Shaping a minibinder against an actinomycete polyketide cyclase family protein

A phenylalanine on a helix of the target offered the site's only aromatic ring, among leucines, a proline and a valine. Nearby lay a valine-bearing loop and a strand ending in glycine and proline. The target was an Actinomycetes protein of the polyketide cyclase/dehydrase and lipid transport family, and the binder was a helical protein of 74 residues. All structures and outcomes here were computed, and no affinity was measured.

Target sequence: MPSAEKTVQIGRTPEVVFAFLARGENDARWRPNVLDVARVSGEGVGARYKQGLKGPGGSRIPADYEVTGFEPGRRLAFQATGSVVRTQGEYTLTPADGGGTRLTLKLAWQPSGLSRFLGPVVGKTFEEEIAALDALRDLLESEA

Starting binder: YAEEVRREAERFIEAAERAAGSGKVSEDQRRAILSLRRMAQNILDAVDLENPEEVEELRQALLILMYPLEKVLQ

Backbone model:
């Protein structure tokens, strides 16, 4: 079962880091594969987003998701909806020395139906997504 | 609709085969291309073309596979 995990230390408070991540539209600012993203309903747990990822020939790959965990300053979780690749994700935040944040992103995928054959591609996508945490750190630290 | 999606899968597989056999790619690129081809073939072999939900899954899987193929071939 494909999964990936990465931890980064960000020189901003957990409250600031969480507030940034909790606005899913911000993902377009640091995730290179996001084509578009918008919240379409709800707040907190149950909030739904329409998201498109960059695809072949400039096409849009639907990657809509729903927030499944929302603990300000501590945890943000989400699950893909309406996609052949049903990804689950979780950010956890803990205070770090010096007033910063230790942020961990965990990604996992539940293979089902025909998607069970896509593991190698899903695994590479996960590596790209967790690698993007470095860009998130740089972005948030530059805004300080 | 199902027949159109099946043909798209076959075109993907043929394009991957042509690229892997072209001599224009590194051995690492060739292996990556053939892995993408195998994934597409496995999905095509497993799909129930009379099931509209599975046909849509095949179509979406092809989009997912085409992006890395384009990147390898750039």
């Amino acid at each position: 079962m494909p999964s990936a995990e990465k931890t980064v230390q960000i020189g901003r408070t957990p409250e600031v880091v969480f507030a940034f991540l909790a606005r899913g539209e911000n993902d377009a600012r640091w995730r290179p594969n996001v084509l578009d993203v918008a919240r379409v309903s709800g707040e907190g747990v149950g909030a739904r987003y329409k998201q498109g990822l960059k695809g072949p020939g400039g096409s849009r790959i639907p990657a809509d998701y729903e927030v499944t965990g929302f603990e300000p300053g501590r945890r943000l979780a989400f699950q893909a909806t309406g996609s052949v690749v049903r990804t689950q994700g979780e950010y956890t935040l803990t205070p770090a020395d010096g007033g910063g944040t230790r942020l961990t992103l965990k990604l996992a995928w539940q293979p089902s139906g025909l998607s069970r054959f896509l593991g190698p591609v899903v695994g590479k996508t996960f590596e790209e997504e967790i690698a993007a945490l470095d860009a998130l750190r740089d972005l948030l630290e530059s805004e300080a | 609709y199902a027949e159109e999606v099946r043909r798209e899968a076959e075109r993907f597989i043929e394009a991957a085969e042509r690229a892997a056999g072209s001599g224009k790619v590194s051995e690492d690129q060739r292996r990556a291309i053939l892995s993408l081809r195998r994934m597409a073939q496995n999905i095509l072999d497993a799909v129930d073309l009379e099931n509209p939900e599975e046909v849509e899954e095949l179509r979406q899987a092809l989009l997912i596979l085409m992006y890395p193929l384009e990147k390898v071939l750039q």

That phenylalanine, the target's F117, initially met M39, N42, I43 and A46 on the binder's second helix. The binder's third helix ran from the target's L114 and V84 to its P56. Each design was compared with the baseline, the best design up to that point, beginning with this one.

Y67L/E70D left predicted binding about as it was, and was not kept. Binder L67 preserved the tyrosine's packing on the target's G55 and P56 and added I61. The shorter D70 lost a hydrogen bond to the backbone of target G57, while binder K71 gained a salt bridge with target E128, so gains and losses may have cancelled.

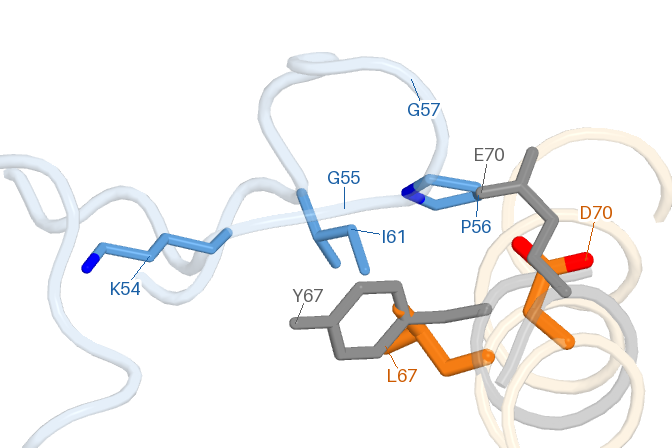
Y67L/E70D beside target G55, P56, G57 and I61, with old side chains gray, new ones orange and target residues blue. Here and below, any dashes link polar atoms that lie close in one sampled model; the discussion ignores those that don't recur across predictions.

Bearing E57Q/Q60I, the binder was predicted to bind more strongly, and this became the baseline. Binder Q57 kept the glutamate's hydrogen bond to the backbone of target L114 and added S83. Binder I60 traded a hydrogen bond to target V84 for packing on P62, and binder L63 and I64 settled against target I61. Broader packing may have outweighed the losses, which included binder E70's hydrogen bond.

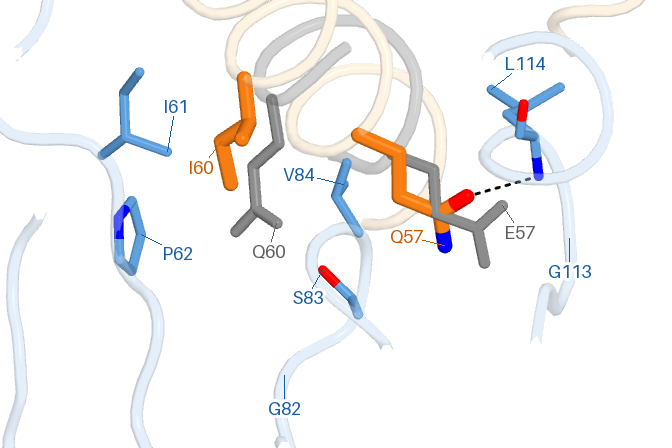
E57Q/Q60I near target P62, S83, V84 and L114.

With L65K/Y67W installed, the binder proved far inferior in the prediction, with no reliable placement on the target. Binder L65 had rested on target L118 and V121, where a lysine's charge would probably be unwelcome, though the tryptophan replacing Y67 could also have contributed.

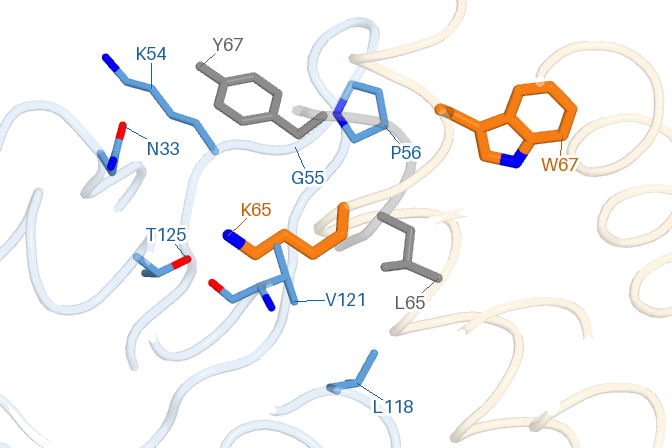
L65K/Y67W laid onto the earlier design's pose, near target G55, P56, L118 and V121.

What Q57Y/Y67I did to computed binding was weaken it. Binder Y57 still touched target V84 and L114 but lost the backbone hydrogen bond, and binder I67 held P56 without G55. Either loss could have mattered.

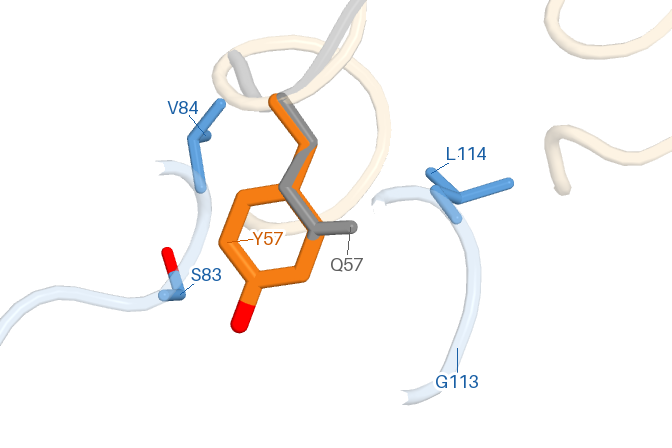
Q57Y beside target S83, V84 and L114.

Carrying L63T alone, the binder was expected to bind far less strongly, and its position became uncertain. The leucine had spanned target P56 and I61, a nonpolar patch that the shorter, more polar threonine probably could not cover. Threonine also favors helices less.

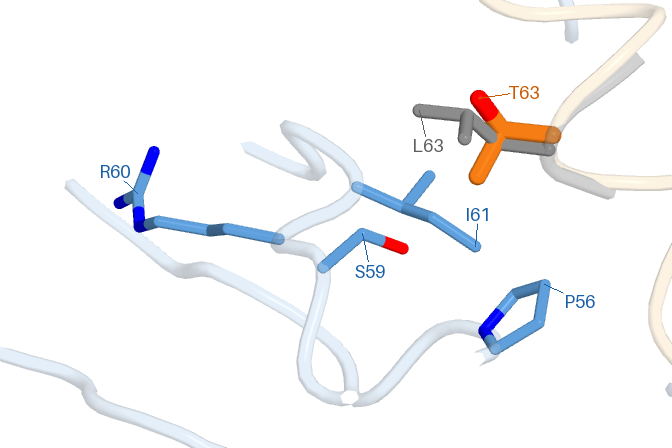
L63T near target P56 and I61.

M39F/V47I made a much poorer binder in the model, with no dependable pose. Binder M39 had lain against target L118, P120 and V121, and V47 against L114. A rigid ring may have fitted badly where a flexible chain had been, but the two mutations were not separated.

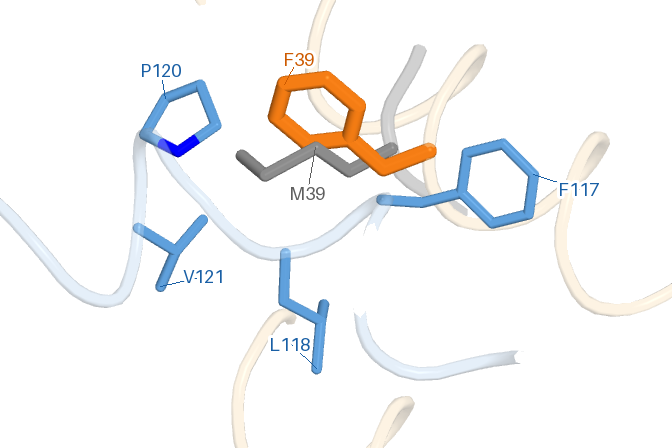
M39F beside target F117, L118, P120 and V121.

Q57M/M66N sharply weakened predicted binding and left the complex unresolved. Methionine could not supply binder Q57's hydrogen bond to target L114, and asparagine offered less nonpolar surface than binder M66 had presented to target P56.

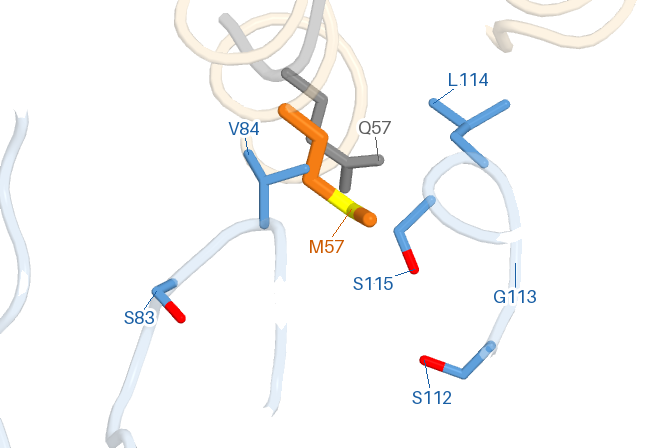
Q57M near target S83, V84 and L114.

Bearing A46E/I64R, the binder had about the same computed strength, and the baseline stood. Binder E46 stayed on target F117 and formed a salt bridge with R116, while binder R64 kept target I61 and reached V85. Binder L65 lost target V121, however, and the new contacts brought no net benefit.

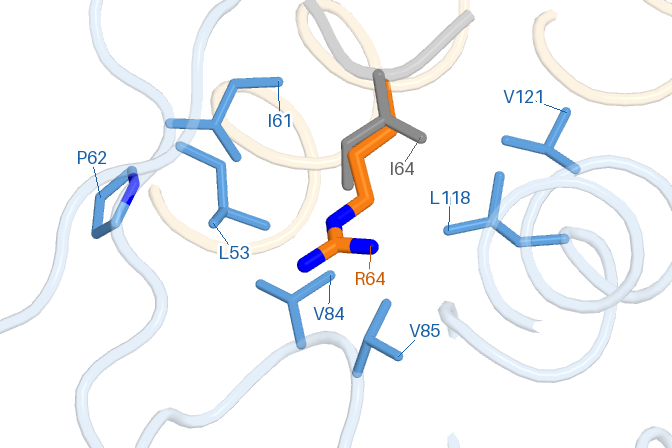
I64R near target I61, V85 and V121.

With L63W/L65F installed, the binder was predicted to be far inferior and could not be placed reliably. The binder's two leucines had fitted against target P56 and I61 and against L118 and V121. Their replacements were also hydrophobic, which suggests that size or shape was the difficulty.

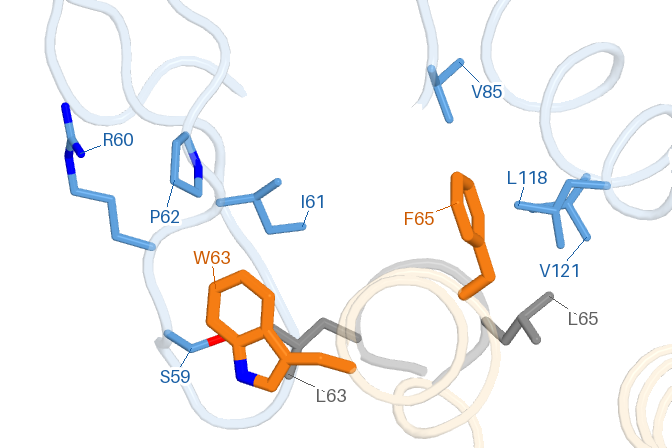
L63W/L65F near target I61, L118 and V121.

Q57M/Y67E lowered predicted affinity. Binder M57 packed on target V84 and L114 without the hydrogen bond, E67 only grazed the target strand, and binder L63 slipped off P56. Since a pose survived here with Q57M, the earlier collapse probably involved M66N.

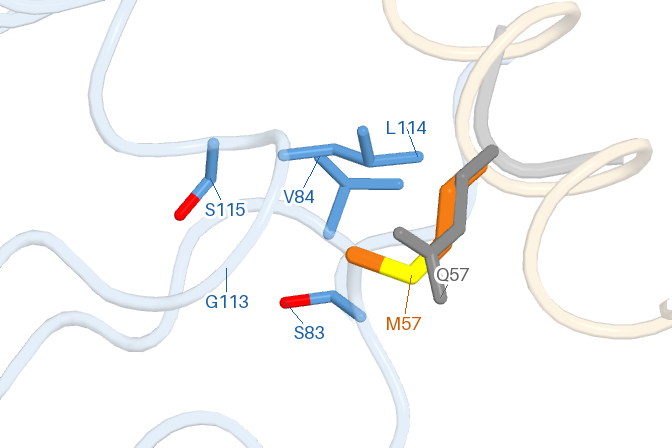
Q57M beside target V84, G113 and L114.

Carrying V47F, the binder was predicted to bind far more strongly, and it became the baseline. This binder loop residue touched target L114 both before and after. Elsewhere, binder E54, I64 and Y67 gained contacts with target L114, V121 and K54, respectively, so the ring may have helped by reseating the whole binder.

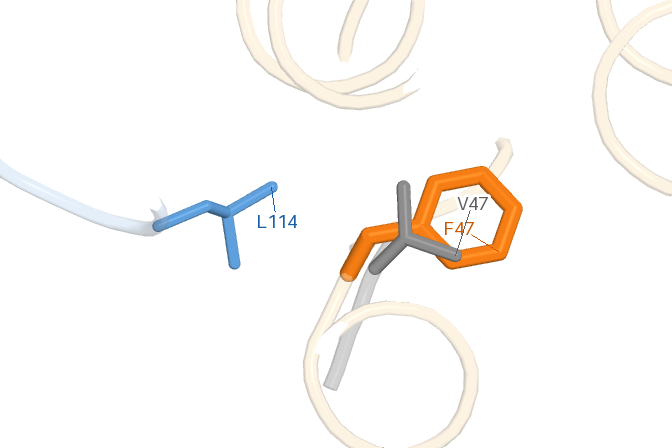
V47F next to target L114.

I60W produced a far inferior binder in the calculation, without a trustworthy pose. Binder I60 had nestled against target P62 and V84, where a tryptophan was probably too bulky.

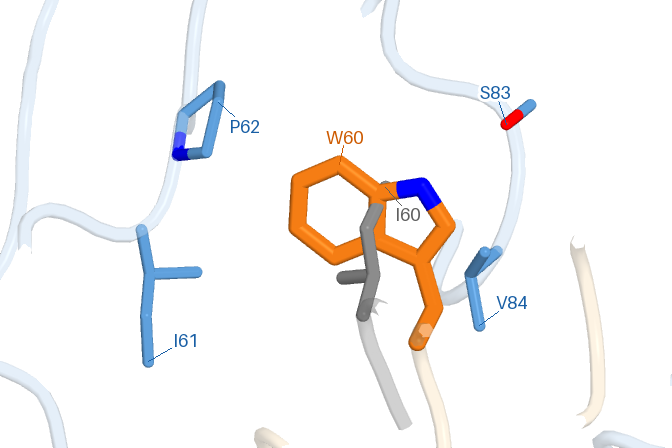
I60W near target P62 and V84.

What M39Q/F47A did to modelled binding was strengthen it, and both mutations were carried forward. Binder Q39 gave up target L118, kept P120 and V121, and added a hydrogen bond to the V121 backbone. Binder A47 hardly reached target L114. The new bond plausibly compensated, though the contacts did not explain why losing the recently helpful ring was tolerated.

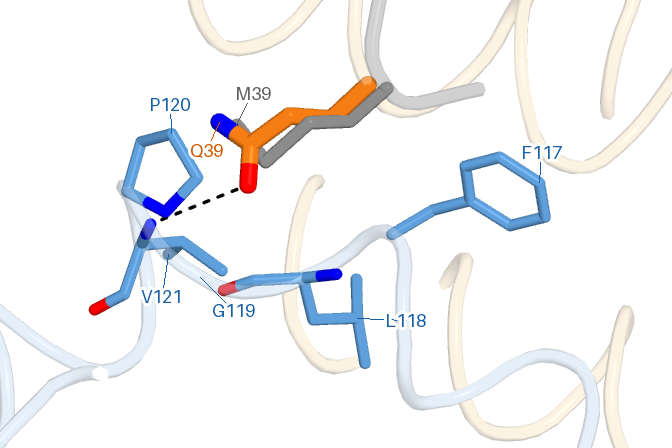
M39Q beside target L118, P120 and V121.

Bearing A46M/M66E, the binder was expected to bind with roughly unchanged strength, and neither mutation was kept. Binder M46 still met target F117, and E66 still met P56. Glutamate's extra methylene may have preserved packing that asparagine could not.

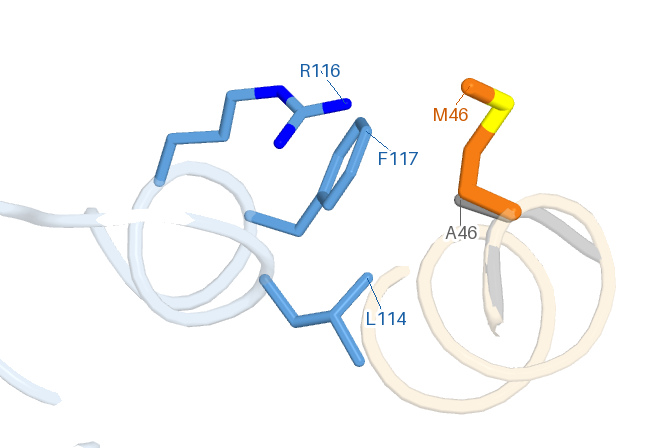
A46M near target L114, R116 and F117.

With A61R/M66F installed, the binder was far inferior by prediction, and no convincing complex emerged. Binder A61 had sat against target L118, probably with little room for a long, charged arginine. The ring replacing binder M66 near target P56 could also have interfered.

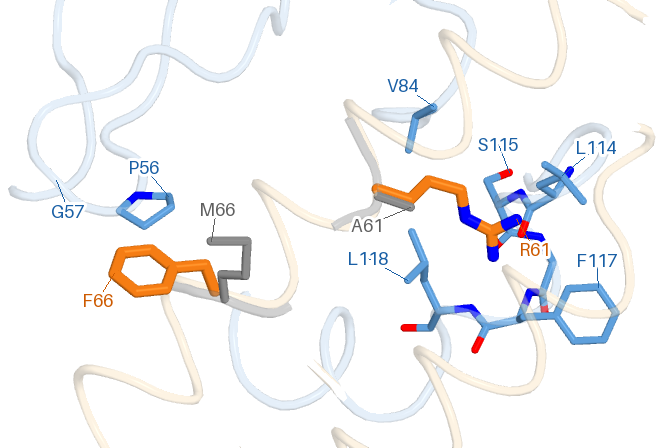
A61R/M66F laid onto the earlier design's pose, near target P56, F117 and L118.

I60Q/P68H strengthened predicted binding and gave a new baseline. The restored binder Q60 left target P62 and regained its hydrogen bond to the V84 backbone. Binder P68 had only brushed target V121, whereas H68 packed on it and hydrogen-bonded to T125. Binder Y67 also gained a bond to target N33. Removing a proline may have steadied the helix, but neither mutation was tested alone.

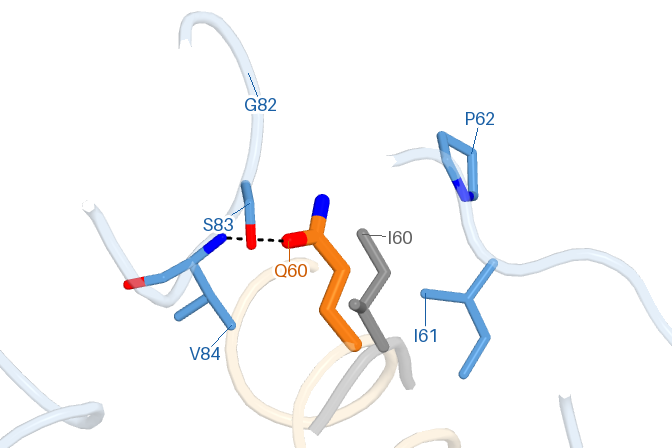
I60Q beside target P62, S83 and V84.

Bearing Y67K/E70Q, the binder held the target less strongly in the model. Binder K67 kept the bond to target N33 and added one to the K54 backbone, but abandoned G55 and P56. Binder Q70 lost the bond to target G57 that E70 had by then recovered. The new bond apparently could not repay these losses.

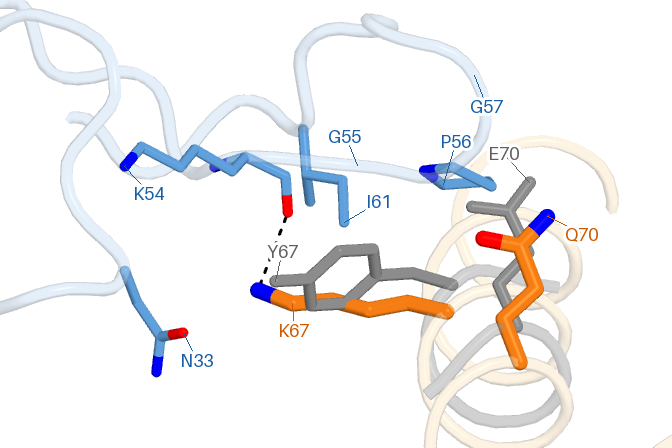
Y67K/E70Q near target N33, K54, G55, P56 and G57.

With L36P/Y67W installed, the binder was predicted to be inferior. Binder P36 lost the leucine's contact with target V121 and may have distorted the second helix. Binder W67 still covered target K54, G55 and P56 but lacked the tyrosine's hydrogen bond to N33.

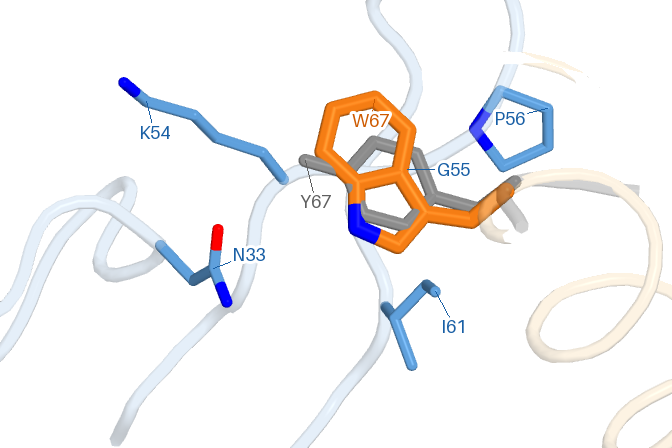
Y67W beside target N33, K54, G55 and P56.

The best design was therefore the baseline reached with I60Q/P68H. It differed from the start by M39Q/V47A/E57Q/P68H and was predicted to bind far more strongly, through a confidently modelled interface.

Final binder: YAEEVRREAERFIEAAERAAGSGKVSEDQRRAILSLRRQAQNILDAADLENPEEVEQLRQALLILMYHLEKVLQ

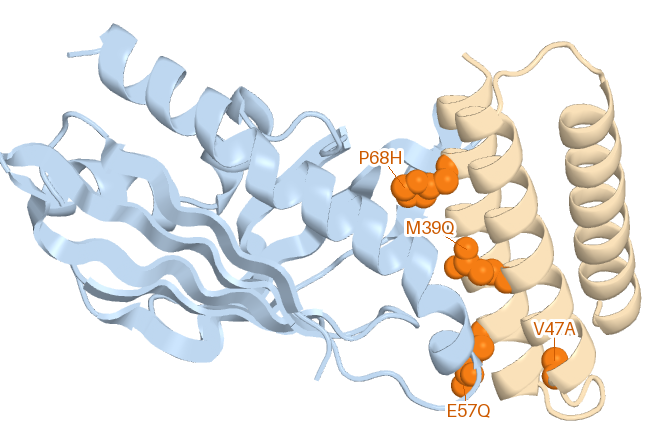
The final complex, with the target pale blue, the binder pale orange and side chains that differ from the start as orange spheres.

The predictions favored a closely fitted nonpolar core. Binder I43, A61 and L65 covered the target's helical patch of L114, F117, L118 and V121, and binder L63 covered target P56 and I61. Around this core they favored neutral hydrogen-bonding side chains: glutamines at binder positions 39, 57 and 60, facing the target backbone at V121, L114 and V84, and histidine at 68, facing T125. Binder Y67 suited the target strand by combining packing with a bond to N33.

Binder positions 46 and 64 tolerated varied side chains, while 47 appeared in improved designs as either phenylalanine or alanine. The clearest things to avoid, according to the predictions, were threonine at 63 and tryptophan at 60. Paired mutations also cautioned, less decisively, against charge at 61 or 65, aromatic bulk at 39, 63 or 65, proline at 36, and losing the hydrogen bond at 57.